Designing a binder for Bet v I/Major latex protein domain-containing protein

The target is Bet v I/Major latex protein domain-containing protein, from asterids: MDLSGKMVREVEIKSDGDVFHEIFRYKPHHISTMSPGKIQSVDLHEGDWGTVGSVIFWNYTHDGKEKTAKDIIEAIDEEKKLVRFKIVEGDLMQLYKTFTITVHVDTKLGGNNLVTWTFEYEKLSGDVEDPNSLMDFCIVLTKDIEAHHLK
The starting binder, a small helical protein: SASSLSAAELEEAMERVLRLIERIREHPPDDDEEAYRLIDEAQALARGFSPDTRRFAMRVVAAAARGASSSSYEEEYRELQRLQRRLREERRR

Every structure and every effect described here is computed by a model, and none has been checked in the laboratory.

1. The starting design serves as the first template, meaning the best design so far. Residue 35 of the binder lies on its helix 2. What happens if it gains a hydroxyl group, Ala35 to Ser?
Prediction: the variant ranks higher than the template and replaces it. The contacts say little about why. Ala35 only grazes the target's Thr33, and Ser35 does the same. Ser is slightly larger and polar, which may suit a spot beside another hydroxyl-bearing residue, but no new hydrogen bond appears to support that idea.

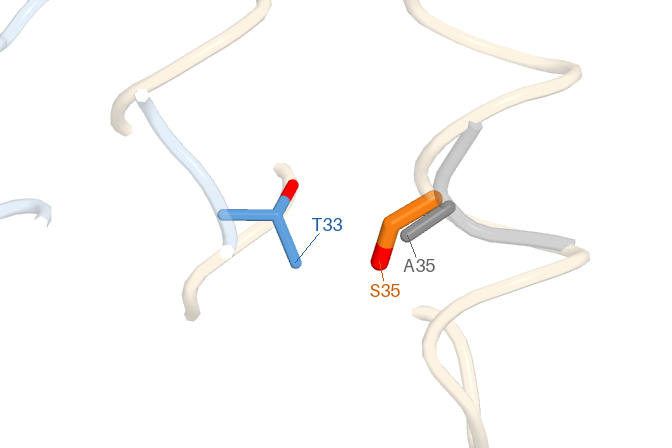
Ala35 to Ser on the binder, with the old side chain in gray, the new one in orange and the target's Thr33 in blue. Only one of the repeated predictions is pictured each time, with dashes for its possible hydrogen bonds; a bond that most other predictions lack is treated as absent in the text.

2. One position along helix 2, the binder's Tyr36 packs against the target's His30, Thr33 and Met34, and hydrogen-bonds to its His148. Does the complex need that hydroxyl, or will the ring do? The change is Tyr36 to Phe.
Prediction: the variant ranks about level with the template, which stays as it is. Phe36 keeps the packing on His30, Thr33 and Met34 but gives up the hydrogen bond to His148. The shared aromatic ring probably does most of the work here.

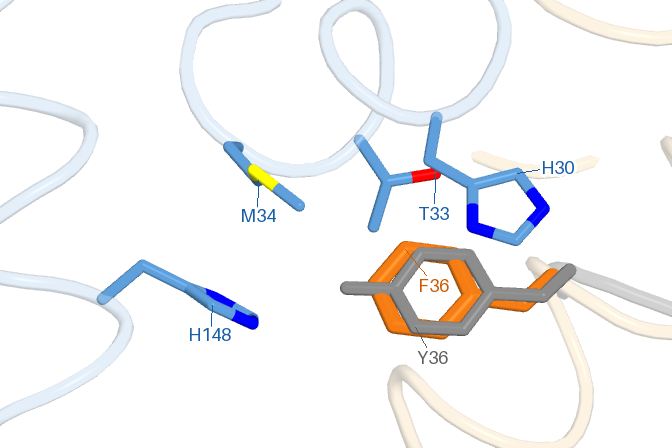
Tyr36 to Phe on the binder, with the target's His30, Thr33, Met34 and His148.

3. Now three changes arrive together: Asp40 to Pro on helix 2, and Arg54 to Asn and Arg66 to His on helix 3. Can the binder absorb them all?
Prediction: this variant is predicted to destabilize the complex severely, and the template is kept. In the template, Asp40 hydrogen-bonds to the target's His29 and His30, Arg54 hydrogen-bonds to the backbone of Leu44 and packs on His45, and Arg66 packs on Pro36. In the variant the model can't place the binder with any confidence, so there are no new contacts to read. Pro tends to disrupt a helix, which may contribute, but the three changes can't be separated.

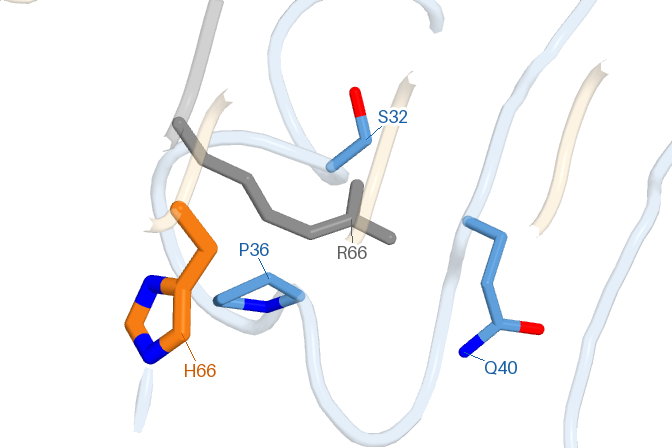
Arg66 to His on the binder, with the target's Ser32, Pro36 and Gln40.

4. On helix 3, the binder's Arg59 forms a salt bridge with the target's Glu66. What if that charge is traded for an aromatic ring, Arg59 to Phe?
Prediction: the variant is predicted to stabilize the complex, and it becomes the template. The salt bridge disappears, while Phe59 packs on the target's Gln40, Ser41 and Asn59. Elsewhere, the binder's Arg54 gains a salt bridge with Asp43. A nonpolar side chain that lies against several residues seems to be worth more here than a single charged pair.

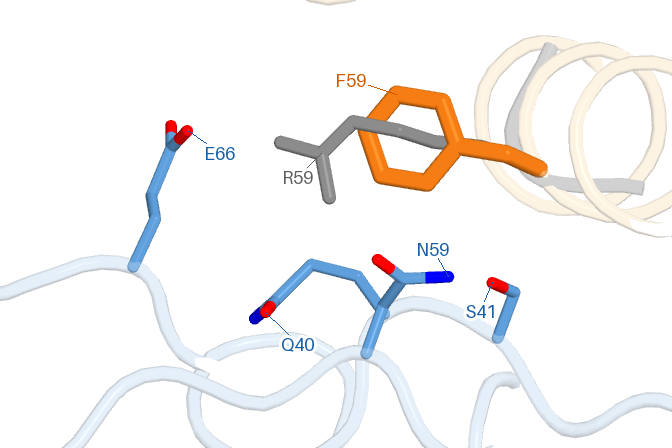
Arg59 to Phe on the binder, with the target's Gln40, Ser41, Asn59 and Glu66.

5. Must the side chain at 59 be aromatic, or is it enough to be nonpolar? Phe59 to Leu puts the question directly.
Prediction: little changes in the ranking, and the template keeps Phe59. Leu59 still packs on the target's Asn59 but loses Gln40 and Ser41, and the binder's Ala62 loses its packing on Ser41. Since the smaller side chain ranks about the same, nonpolar character may matter more here than the ring itself.

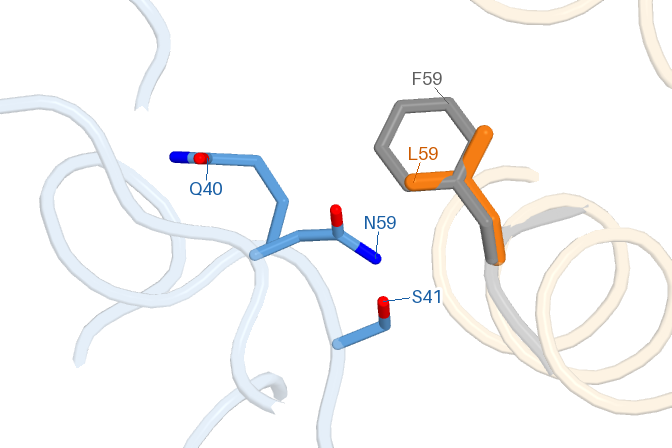
Phe59 to Leu on the binder, with the target's Gln40, Ser41 and Asn59.

6. Back on helix 2, the binder's Asp40 hydrogen-bonds to the target's His29 and His30. Could a large ring, which so often helps at an interface, take its place? The change is Asp40 to Phe.
Prediction: the variant ranks far lower, and the template stands. The model loses confidence in where the binder sits. Phe has no charge and its side chain can't form the hydrogen bonds that Asp offers the two histidines, which is a likely reason for the drop.

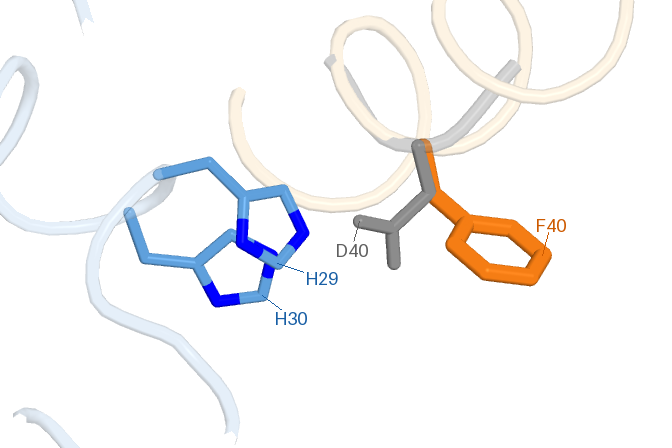
Asp40 to Phe on the binder, the variant laid onto the earlier design's pose, with the target's His29 and His30.

7. Tyr36 to Phe returns, this time on the template with Phe59 and paired with Gln43 to Ser, also on helix 2. Does the company alter the result?
Prediction: the pair ranks higher and becomes the template. Phe36 packs on the target's His30, Thr33 and Met34, and now on His148 too, where Tyr36 had a hydrogen bond. Gln43 packs on Trp49, whereas Ser43 only brushes His29 and Trp49. The binder's Arg66 also loses its packing on Pro36. On balance the contacts don't explain the gain, and it can't be assigned to either change.

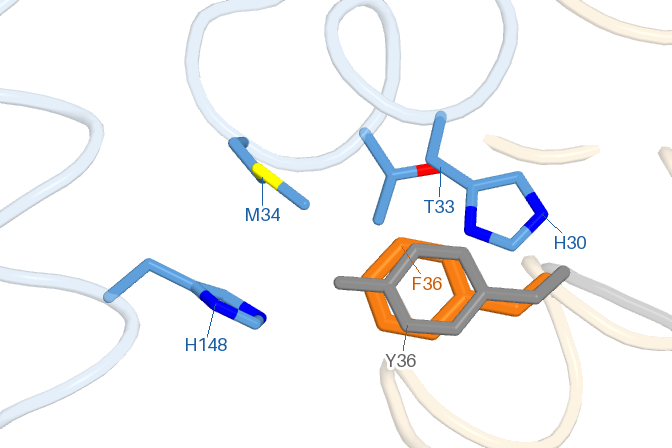
Tyr36 to Phe on the binder, with the target's His30, Thr33, Met34 and His148.

8. Two neighboring arginines on helix 3 come next: Arg54 to Ile and Arg55 to Ser. How much does the interface rely on them?
Prediction: the double variant is predicted to destabilize the complex by a wide margin, so the template is unchanged. Before the change, Arg54 hydrogen-bonds to the backbone of the target's Leu44 and His45 and packs on His45, while Arg55 packs on Phe57. Afterward, no trustworthy placement remains. Ile can't make Arg54's hydrogen bonds, a possible factor, but this variant doesn't show which change matters.

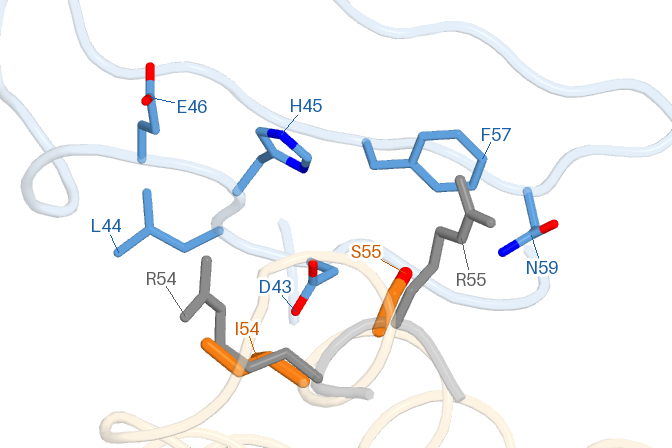
Arg55 to Ser and Arg54 to Ile on the binder, the variant laid onto the earlier design's pose, with the target's Asp43, Leu44, His45, Glu46, Phe57 and Asn59.

9. Suppose Arg54 stays and Arg55 to Ser is tried with Ala62 to Ser, also on helix 3, and Arg78 to Glu on helix 4. What then?
Prediction: the variant ranks higher and is the new template. Arg55 packs on the target's Phe57; Ser55 keeps that packing and adds hydrogen bonds to Asp43 and His45. Residue 62 packs on Ser41 both before and after, and residue 78 has no steady contact either way. The backbone of the binder's Pro51 gains a hydrogen bond to His45. A small polar side chain seems to suit position 55, though the three changes share the credit.

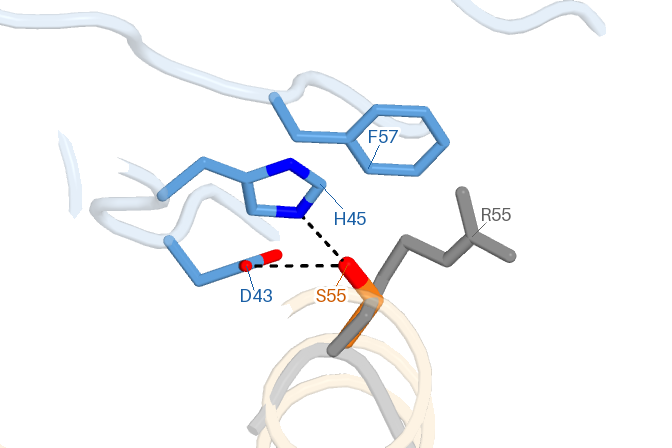
Arg55 to Ser on the binder, with the target's Asp43, His45 and Phe57.

10. Three conservative changes are combined: Ile39 to Met on helix 2, and Ser55 to Thr and Phe59 to Leu on helix 3. Do such near-relatives shift the balance?
Prediction: hardly at all; the variant ranks about even, and the template remains. Ile39 packs on the target's His29, while Met39 lightly touches His29, His30 and Ser32. Thr55 keeps Ser55's hydrogen bonds to Asp43 and His45 and its packing on Phe57, and adds a backbone hydrogen bond to Asp43. Leu59 swaps Phe59's packing on Gln40, Ser41 and Asn59 for light touches on the last two. Ser43 gains a hydrogen bond to Trp49, and Ser62 loses Ser41. Gains and losses may simply offset one another.

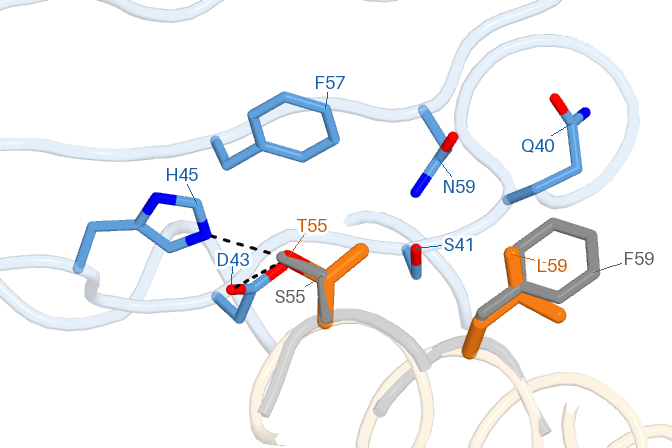
Ser55 to Thr and Phe59 to Leu on the binder, with the target's Gln40, Ser41, Asp43, His45, Phe57 and Asn59.

11. Helix 2 now takes three changes: Ser35 to Asn, Phe36 to Tyr and Asp40 to Glu. Glu keeps the charge of Asp, so is that enough?
Prediction: the variant ranks far lower, and the template is retained. The binder is modelled in a different pose, where none of the three residues holds a steady contact. Lost are Ser35's light touch on the target's Thr33, Phe36's packing on His30, Thr33, Met34 and His148, and Asp40's hydrogen bonds to His29 and His30. Glu is longer than Asp and may fit less well, but the combination hides each change's share.

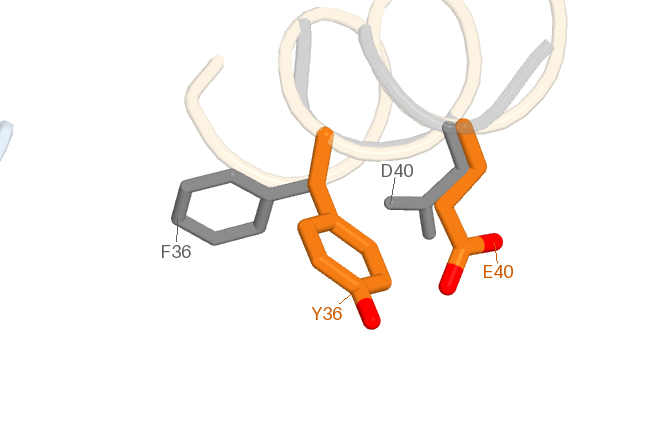
Phe36 to Tyr and Asp40 to Glu on the binder, the old binder laid onto the new pose, with no target residue close enough to be drawn.

12. What if Phe36 to Tyr is joined by Ile39 to Thr on helix 2 and Arg54 to Asp on helix 3?
Prediction: the complex is predicted to be strongly destabilized, and the template holds. Phe36 packs on the target's His30, Thr33, Met34 and His148, Ile39 packs on His29, and Arg54 hydrogen-bonds to the backbone of Leu44 and His45 while packing on His45. The model offers no reliable pose to replace these contacts. Putting a negative charge at 54, near the target's Asp43, may be unfavorable, though nothing here isolates it.

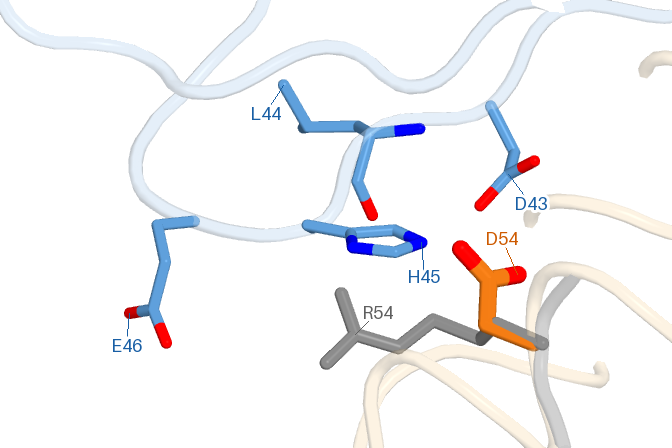
Arg54 to Asp on the binder, the variant laid onto the earlier design's pose, with the target's Asp43, Leu44, His45 and Glu46.

13. Arg54 to Ile has appeared once, alongside a change at 55. How does it fare alone, now that Ser55 is in the template?
Prediction: by itself it ranks far lower, and the template keeps Arg54. The hydrogen bonds to the backbone of the target's Leu44 and His45, and the packing on His45, give way to an uncertain pose. Ile's side chain can't form hydrogen bonds, which may be costly in this template.

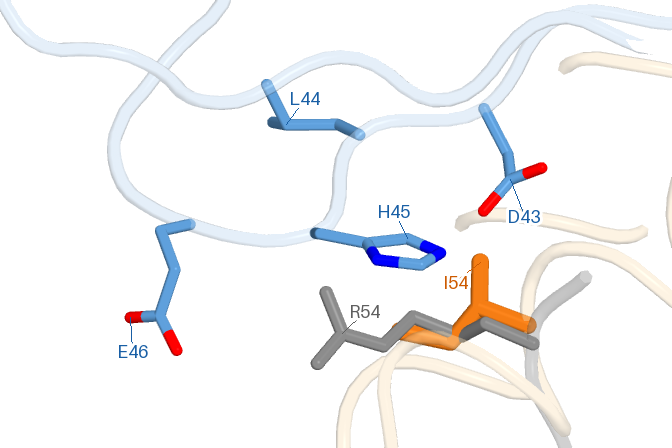
Arg54 to Ile on the binder, the variant laid onto the earlier design's pose, with the target's Asp43, Leu44, His45 and Glu46.

14. Can changes elsewhere alter the verdict on Ile54? Here Arg54 to Ile comes with Glu75 to Pro and Glu76 to Arg, both on helix 4.
Prediction: this variant ranks higher and becomes the template. Ile54 packs on the target's Asp43 in place of Arg54's contacts with Leu44 and His45. Pro75, like Glu75, has no steady contact, and Arg76 just grazes Asn59, which Glu76 does not. These contacts don't explain why Ile54 is accepted now. The result seems to depend on the combination, and the roles of 75 and 76 remain unseparated.

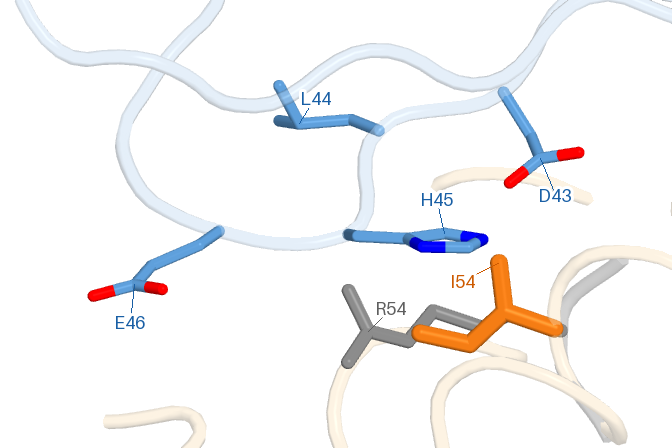
Arg54 to Ile on the binder, with the target's Asp43, Leu44, His45 and Glu46.

15. Near the start of the interface on helix 2, the binder's Asp32 packs on the target's Thr33 and His148 and hydrogen-bonds to His148. Would a ring serve better, Asp32 to Phe?
Prediction: no, the variant ranks far lower and the template stays. Its pose can't be trusted. Phe offers neither the negative charge nor the hydrogen bond that Asp brings to His148, and that is the probable cause.

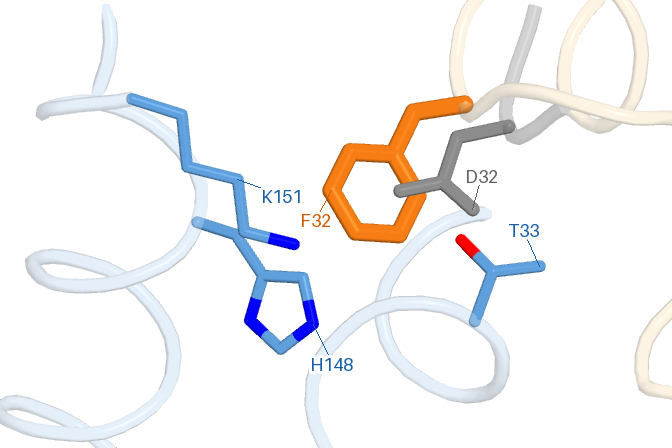
Asp32 to Phe on the binder, with the target's Thr33, His148 and Lys151.

16. Last, Arg66 on helix 3 hydrogen-bonds to the backbone of the target's Gln40 and packs on the same residue. Can a nonpolar side chain stand in, Arg66 to Leu?
Prediction: the change is predicted to destabilize the complex greatly, and the template is unchanged. Confidence in the pose is lost. Leu could still pack but can't hydrogen-bond through its side chain, so the polar contact is probably what is missed.

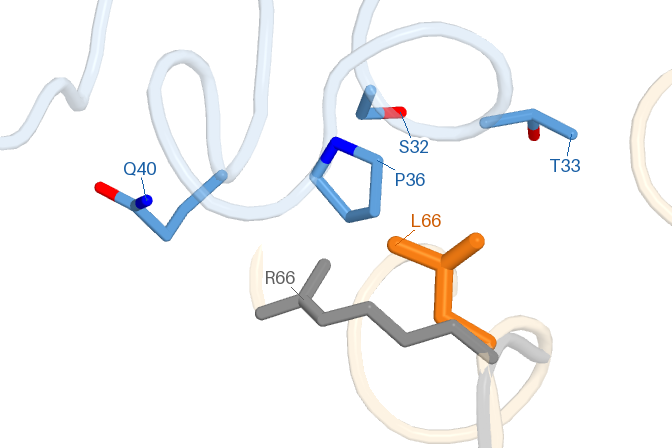
Arg66 to Leu on the binder, the variant laid onto the earlier design's pose, with the target's Ser32, Thr33, Pro36 and Gln40.

The overall best is the template set by variant 14, which ranks far higher than the starting design: SASSLSAAELEEAMERVLRLIERIREHPPDDDEESFRLIDEASALARGFSPDTISFAMFVVSAAARGASSSSYEPRYEELQRLQRRLREERRR

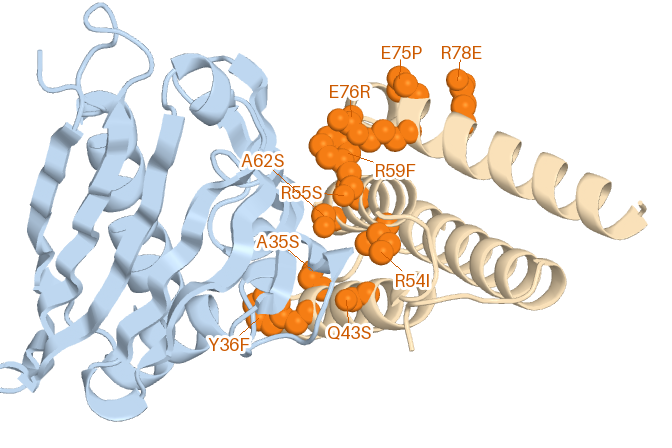
The whole final complex, with the target in pale blue, the binder in pale orange and the side chains that differ from the start as orange spheres.

What does this target want from a binder? The predictions favor Asp at 32 and 40 on helix 2, facing the target's histidines. Phe at either position, tested alone, ranks far lower; Pro and Glu at 40 fail only in combinations. Between them, 36 favors an aromatic ring: Phe and Tyr rank alike in the one direct comparison, and Tyr's later failures come with other changes.

On helix 3, Arg66 appears to need its polar reach, since Leu alone fails badly. Position 59 favors a nonpolar side chain, with Phe above Arg and Leu about equal to Phe. Position 55 seems to suit a small hydroxyl-bearing residue, Ser or Thr, though neither is tested alone. Position 54 is the least settled: Ile fails alone but ranks well alongside the changes at 75 and 76, so it is best judged together with helix 4. The thing to avoid, on these predictions, is putting a nonpolar side chain where an Asp or Arg66 holds a hydrogen bond.